A binder for this site has to fit a surface where oily side chains lie among acids, bases and polar backbone, spread across strands, loops and a helix. Covering the oily parts is generally favorable, but any polar group shut away from water in the process needs a new partner. The target is a HAD-IIIA family hydrolase from Microcoleus, and the binder is a minibinder of 63 residues with two helices. Every structure and every verdict on binding here comes from computation, not experiment.

Target sequence: MTTKVLLVDLDGTIRETASGKTFINEPTDQKAIEGVQEAIEHLSDKFTIIGVTNQGGVAAGHKSLASAIEEQRITLELFPRISEIFFCPNGGESCYQVSRGNEPIEFSAPLSGDGTKISCRKPGYGMLLLASRPLAEPKDCIMIGDRQEDKDAAEAYKIQFFWASVLKNPEEWRNVK

Starting binder: MSEEEERLRERRAALSNARSILRYIESKADEILEKDGGLTEREARTFARLFARVIYYAEEAIE

This is the structural model for those sequences.
Amino acid sequence: MTTKVLLVDLDGTIRETASGKTFINEPTDQKAIEGVQEAIEHLSDKFTIIGVTNQGGVAAGHKSLASAIEEQRITLELFPRISEIFFCPNGGESCYQVSRGNEPIEFSAPLSGDGTKISCRKPGYGMLLLASRPLAEPKDCIMIGDRQEDKDAAEAYKIQFFWASVLKNPEEWRNVK
Amino acid sequence: MSEEEERLRERRAALSNARSILRYIESKADEILEKDGGLTEREARTFARLFARVIYYAEEAIE
Repeated sequence: MTTKVLLVDLDGTIRETASGKTFINEPTDQKAIEGVQEAIEHLSDKFTIIGVTNQGGVAAGHKSLASAIEEQRITLELFPRISEIFFCPNGGESCYQVSRGNEPIEFSAPLSGDGTKISCRKPGYGMLLLASRPLAEPKDCIMIGDRQEDKDAAEAYKIQFFWASVLKNPEEWRNVK
Repeated sequence: MSEEEERLRERRAALSNARSILRYIESKADEILEKDGGLTEREARTFARLFARVIYYAEEAIE
């Protein structure tokens, strides 16, 4: 049995603010995008699903690290079939894995063969690698996102990319493989 | 930086990530021992992924 991994962006892909504001800064100010919960349920039959999100609002001072951690925990409640979420709160030096446990796990950015850091912050692929490579080879991973930085990260990691619009169309997400 | 120094940095980074996972597992074990009902299926699946990550990073460190 070959493990397959879906790396999924969060903001604008599966979640949006409940308030109508541009950014989620209060952890509870989020809701699932209409129709996406069903798509995630279906895709979870084939993929281990892991969220991957840039959270630059932490470094910018718009939210605390603790607030970002709680924000991801609430997202995991909205999507029971997502296994965990990785997020990058800084310039790419590290990222955090959030599960339904109490403590996040901090990971340092991985190094390439020449010793340079692979940024955790998309469009760098460090966070994608840390989340997925121990579980599956790139050929068995896909990414879904709504921004160019998501596409660029997927291309740099050499995994297949789909635009977030596929999650809103049952004819499309039934054919994602 | 020399080729040898680059390889040592890669090994240290892999070990650092493996150690982060092990610290989490130790802390989580204490939590599970305090609660009724023991390990849930979801927790078990999370541990399985974490163990795969520990093994992967440990193997990277010895290459």

The starting design, which has no reliably predicted position on the target, serves as the current lead until a variant ranks higher.

## Positions 20 and 42

What happens when the binder's serine 20 goes to tyrosine and its arginine 42 to serine?

The variant ranks lower than the starting design and is dropped. It puts a large aromatic ring on the first helix and takes a positive charge off the second. Neither design can be placed on the target with confidence, so contacts cannot explain the decline.

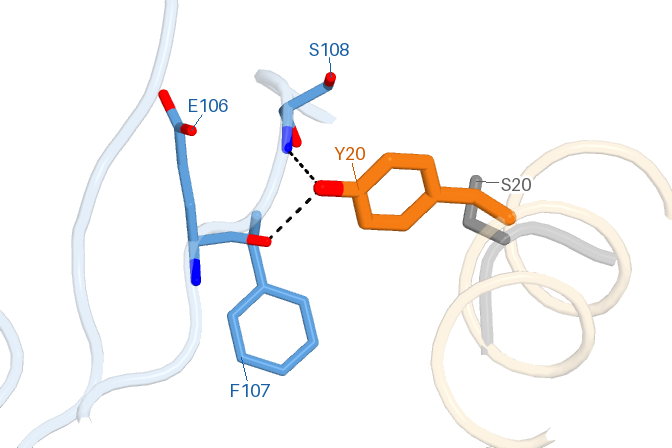
Serine 20 to tyrosine near target Glu106, Phe107 and Ser108, with the old binder laid onto the new pose, the old side chain gray, the new one orange and target residues blue. In every panel, a dashed line is a polar contact in that particular model; a bond that most other predictions lack is treated as absent in the text.

## Positions 9 and 31

How does the binder fare with arginine 9 to valine and glutamate 31 to lysine?

It scores about the same, and the starting design remains the current lead. These changes remove one charge from the first helix and reverse another, but where the binder sits is still uncertain.

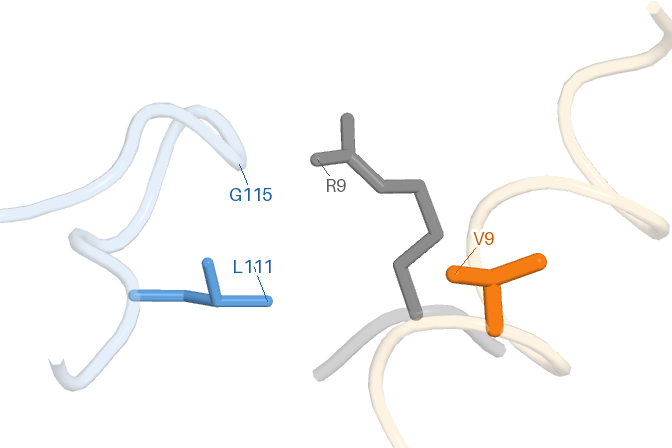
Arginine 9 to valine, with target Leu111 and Gly115.

## Position 13

What does alanine 13 to valine do?

The modelled interface improves greatly, and the change is kept. The binder now takes up a well-defined position, with Val13 on its first helix resting against Leu111 in a target loop. Valine's extra methyl groups plausibly reach a hydrophobic surface that alanine is too short to cover well.

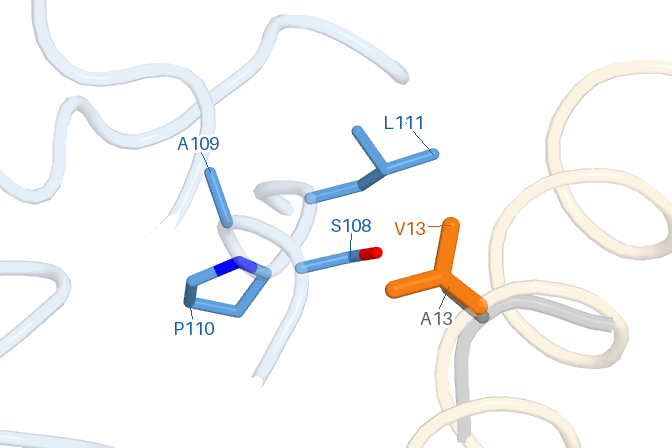
Alanine 13 to valine, with target Ser108, Ala109, Pro110 and Leu111.

## Position 10

What follows from a charge reversal, glutamate 10 to arginine?

Predicted affinity rises, making this the current lead. The binder's Glu10, about a helical turn from Val13, lies against target Leu111. Arg10 keeps that contact, extends to target Gly113 and forms a hydrogen bond with its backbone. The likely advantage is that arginine can donate hydrogen bonds to a backbone carbonyl, which a charged glutamate cannot.

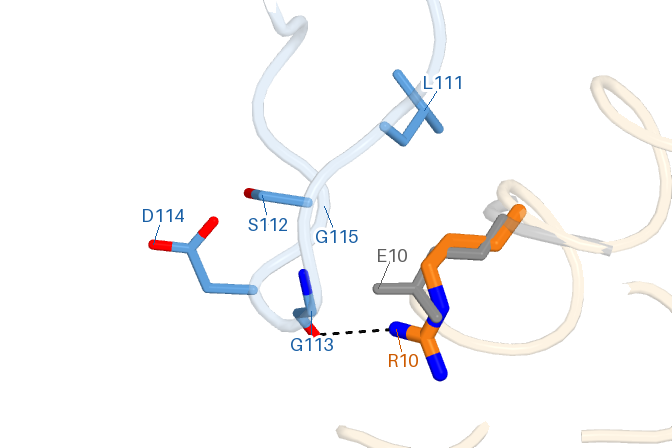
Glutamate 10 to arginine, beside the target loop from Leu111 to Gly115.

## Position 24

Where does tyrosine 24 to leucine leave the design?

It scores far below the current lead, so tyrosine stays. On the first helix, Tyr24 rests on target Glu103 and Ile105. Leu24 still meets Ile105 but trades Glu103 for Asn102. A broad, flat ring probably covers this junction of loop and strand better than a shorter, branched side chain.

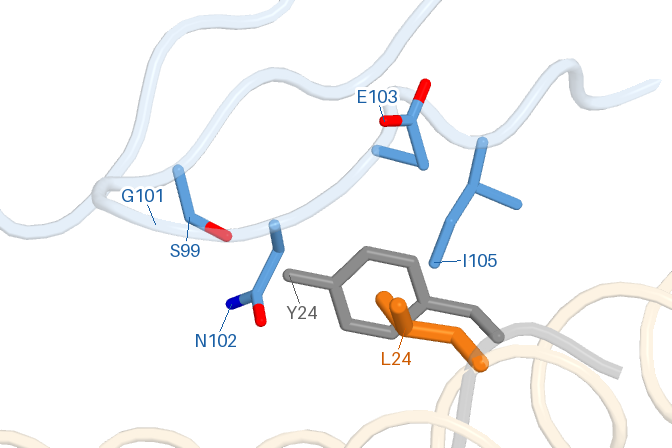
Tyrosine 24 to leucine, with target Asn102, Glu103 and Ile105.

## Positions 17 and 20

What comes of pairing asparagine 17 to phenylalanine with serine 20 to methionine?

The modelled interface deteriorates sharply, and both changes are discarded. In the current lead, Asn17 touches target Phe107 and hydrogen-bonds to the backbone of Ser108, while Ser20 bonds to the backbone of target Glu106. The variant has no dependable placement. Its larger, oily side chains cannot reproduce those bonds and may crowd the target strand, though neither change is tested alone.

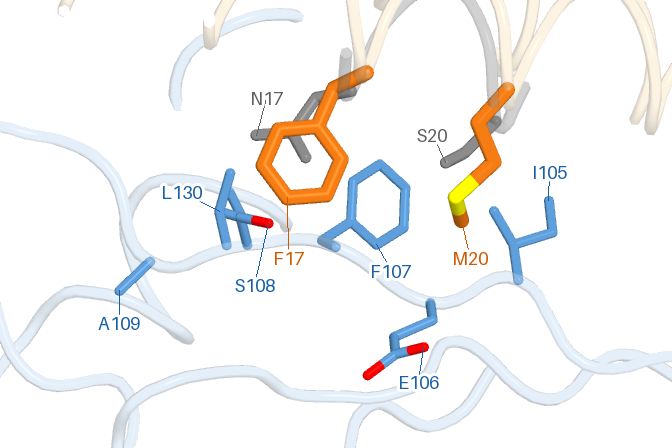
Asparagine 17 to phenylalanine and serine 20 to methionine, with the variant laid onto the earlier design's pose near target Glu106, Phe107 and Ser108.

## Positions 53 and 56

How does the design respond to arginine 53 to glutamine and tyrosine 56 to tryptophan?

Predicted affinity falls steeply, and the current lead stands. On the second helix, Arg53 forms a salt bridge with target Glu84, lies against Phe86 and Pro134, and hydrogen-bonds to the backbone of Ala131. The binder's Tyr56 covers target Arg133 and Pro134. With both replaced, the binding position becomes uncertain. Glutamine's lack of charge, tryptophan's bulk or both could be responsible.

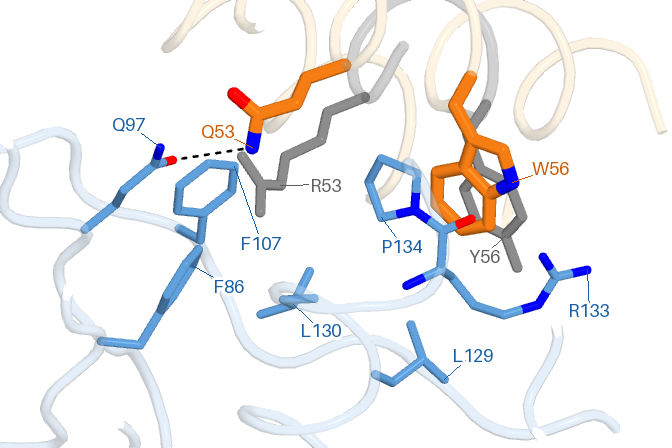
Arginine 53 to glutamine and tyrosine 56 to tryptophan, with target Phe86, Arg133 and Pro134.

## Positions 49 and 56

What is the effect of arginine 49 to leucine together with tyrosine 56 to lysine?

This variant ranks far lower and is set aside. The binder's Arg49 touches target Glu84 and Leu135 and pairs with the charge of Glu84, which leucine cannot do. Lysine replaces the ring lying on target Arg133 and Pro134 with a positive charge that Arg133 might repel. Both explanations are tentative, since the changes come together and the variant cannot be placed reliably.

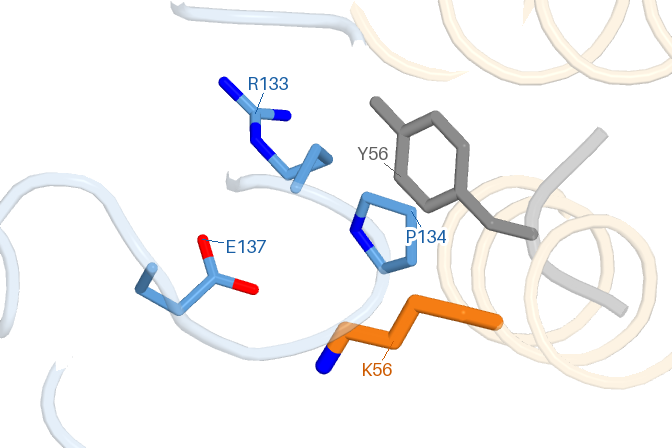
Tyrosine 56 to lysine, with target Arg133, Pro134 and Glu137.

## Position 9

What happens with arginine 9 to aspartate?

The ranking hardly moves, and the change is not adopted. Arg9 leans on target Leu111 and hydrogen-bonds to the backbone of Gly115, whereas Asp9 only grazes Leu111. Losing those contacts at no clear cost suggests that a hydrogen bond visible in a model need not contribute much.

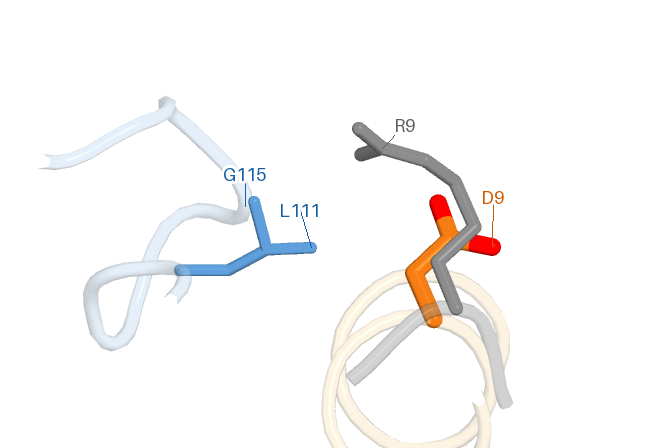
Arginine 9 to aspartate, with target Leu111 and Gly115.

## Position 21

How does isoleucine 21 to valine compare?

It scores above the current lead and takes its place. Both side chains sit against Phe107 on a target strand, but hydrogen bonds appear elsewhere, from binder Glu31 to target Asn102 and from binder Arg53 to target Gln97. Trimming one carbon may let the helices settle more closely while preserving the hydrophobic contact.

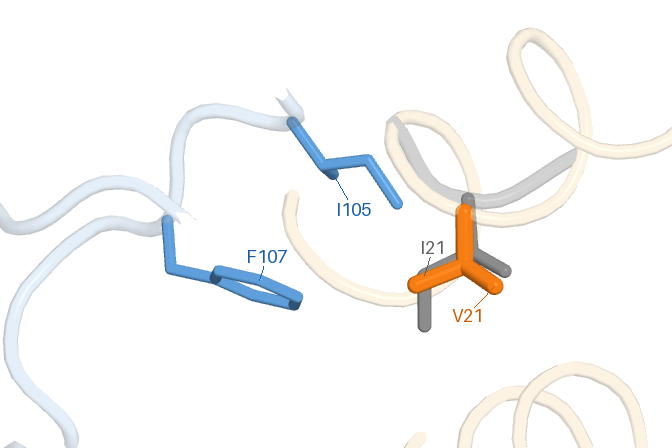
Isoleucine 21 to valine, with target Ile105 and Phe107.

## Positions 9 and 26

What do arginine 9 to alanine and glutamate 26 to valine do together?

The modelled interface improves, and both are carried forward. Ala9 gives up the bond to target Gly115 and scarcely reaches Leu111, while position 26 makes no lasting contact before or after. Elsewhere, binder Lys28 gains a hydrogen bond to the backbone of target Arg100. Binder Arg53 loses its bond to target Gln97, gains one to the Leu130 backbone and comes to rest on Ala131, and binder Tyr57 leaves target Pro134. The benefit may come from this rearrangement, but neither change can be credited alone.

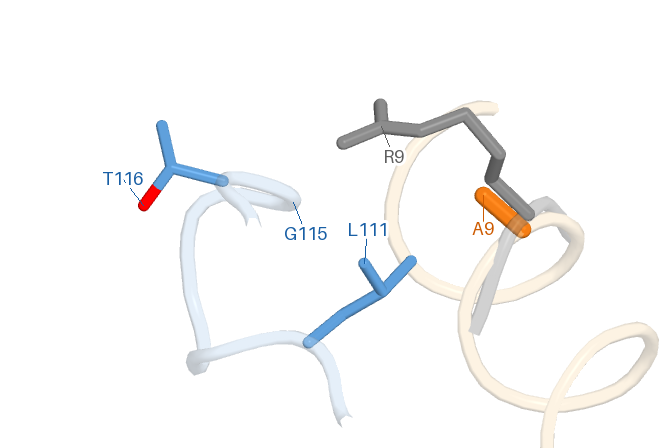
Arginine 9 to alanine, with target Leu111, Gly115 and Thr116.

## Position 24 again

What about tyrosine 24 to phenylalanine?

Predicted affinity is essentially unchanged, and the current lead keeps its tyrosine. Phe24 preserves the contacts with target Glu103 and Ile105 and also touches Asn102. Set beside the leucine result, this suggests that the aromatic ring matters and the hydroxyl is dispensable.

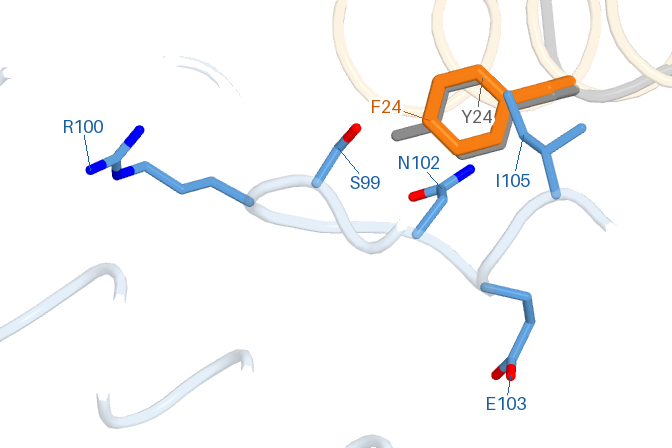
Tyrosine 24 to phenylalanine, with target Asn102, Glu103 and Ile105.

## Positions 9 and 24

How does alanine 9 to valine fare alongside tyrosine 24 to leucine?

The pair scores far below the current lead and is rejected. Val9 makes fuller contact with target Leu111, and binder Arg10 gains a bond to the backbone of target Ser112. However, Leu24 again exchanges target Glu103 for Asn102. Binder Glu6 and Val13 also lose contact with target Asp114 and Leu111, respectively, and binder Ser20 loses its bond to target Glu106. Leu24 is the likelier cause, given its large penalty alone.

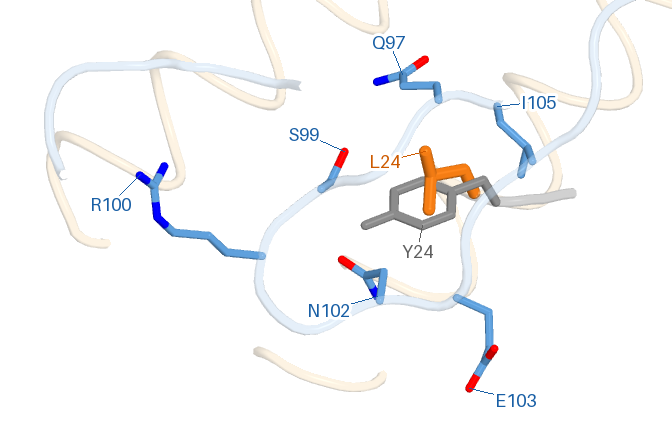
Tyrosine 24 to leucine, with target Arg100, Asn102, Glu103 and Ile105.

## Positions 9 and 13

What results from alanine 9 to arginine plus valine 13 to leucine?

Predicted affinity falls, so neither is kept. Arg9 recovers its contacts with target Leu111 and the Gly115 backbone, and Leu13 still meets Leu111. Binder Arg10 gains a bond to the backbone of target Ser112 but no longer lies against Gly113. Binder Glu6 leaves target Asp114, and binder Asn17 loses its bond to target Ser108. The added bulk around Leu111 may nudge the helix out of alignment, though each change's share is unknown.

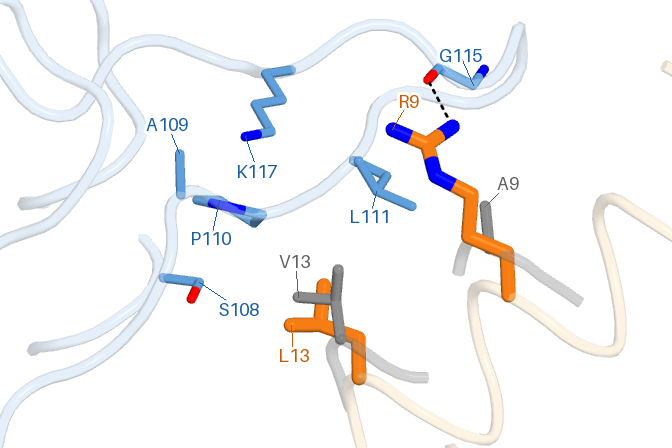
Valine 13 to leucine and alanine 9 to arginine, with target Ser108, Leu111 and Gly115.

## Positions 6 and 16

Where do glutamate 6 to alanine and serine 16 to lysine take the design?

It ranks higher and becomes the current lead. On the first helix, Ser16 only brushes target Ser108, while the longer Lys16 forms a hydrogen bond with it. Ala6 touches target Asp114 as Glu6 does, but without setting one acid beside another. The new bond, reduced repulsion or both may explain the gain.

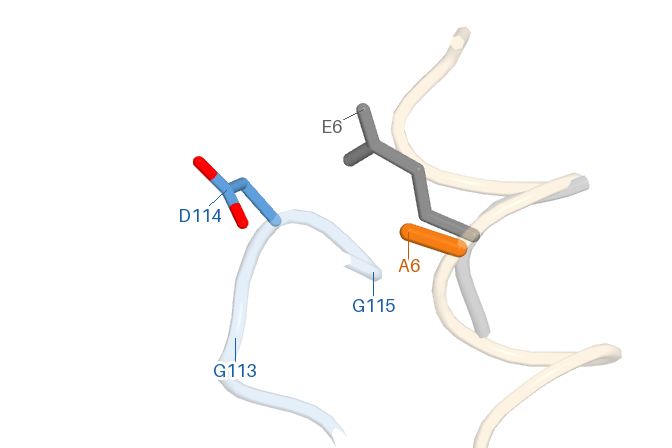
Glutamate 6 to alanine, with target Gly113, Asp114 and Gly115.

## Positions 42 and 43

What do arginine 42 to glutamate and glutamate 43 to aspartate bring?

The variant scores about level with the current lead, which stays. On the second helix, Arg42 hydrogen-bonds to the backbone of target Pro80 but lies against the similarly charged Arg100. Glu42 loses that bond and only skims Arg100, and position 43 has no consistent contact either way. Hydrogen bonds from binder Ser27 to target Asn102 and from binder Lys28 to target Arg100 also disappear. These losses may offset any relief from repulsion.

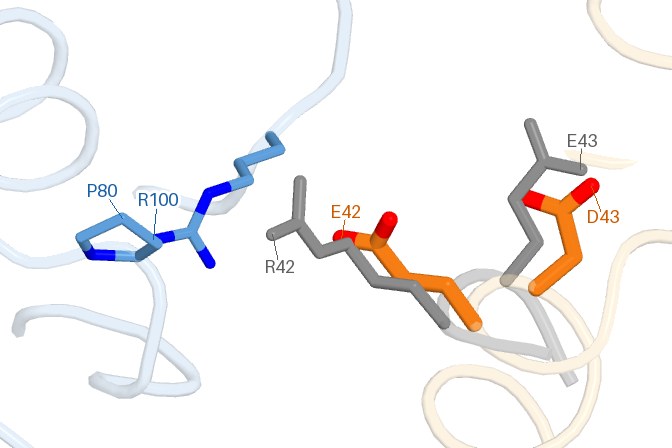
Arginine 42 to glutamate and glutamate 43 to aspartate, with target Pro80 and Arg100.

## The resulting design

Which design ranks highest overall?

It combines glutamate 6 to alanine, arginine 9 to alanine, glutamate 10 to arginine, alanine 13 to valine, serine 16 to lysine, isoleucine 21 to valine and glutamate 26 to valine. It scores far above the start, and its interface is predicted with confidence.

Final binder: MSEEEARLARRRVALKNARSVLRYIVSKADEILEKDGGLTEREARTFARLFARVIYYAEEAIE

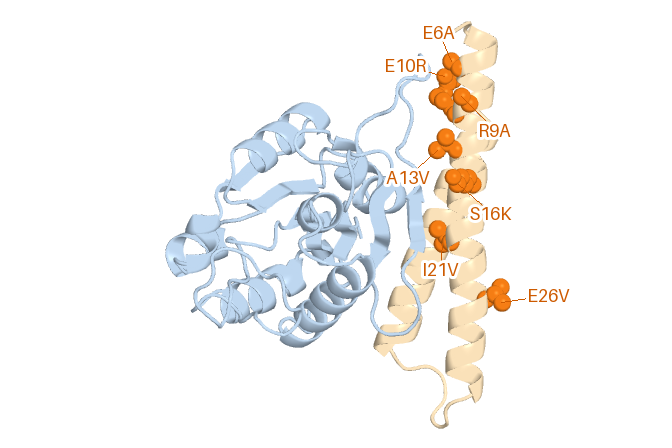
The whole final complex, with the target pale blue, the binder pale orange and side chains that differ from the start as orange spheres.

What does this target want from a binder?

Along the first helix, the predictions favor compact hydrophobic side chains, Val13 on target Leu111 and Val21 on target Phe107, with tyrosine or phenylalanine at position 24 over target Glu103 and Ile105. Among these belong polar groups that meet the target's backbone: Arg10 at Gly113 and, judging from a paired change, Asn17 at Ser108 and Ser20 at Glu106. Ala6 and Lys16 are favored as a pair, as are Ala9 and Val26.

On the second helix, again from paired changes, the predictions favor keeping Arg49 and Arg53 beside target Glu84, and Tyr56 over target Arg133 and Pro134. They argue against leucine at binder position 24, bulky oily residues at 17 and 20 together, and Leu13 combined with Arg9.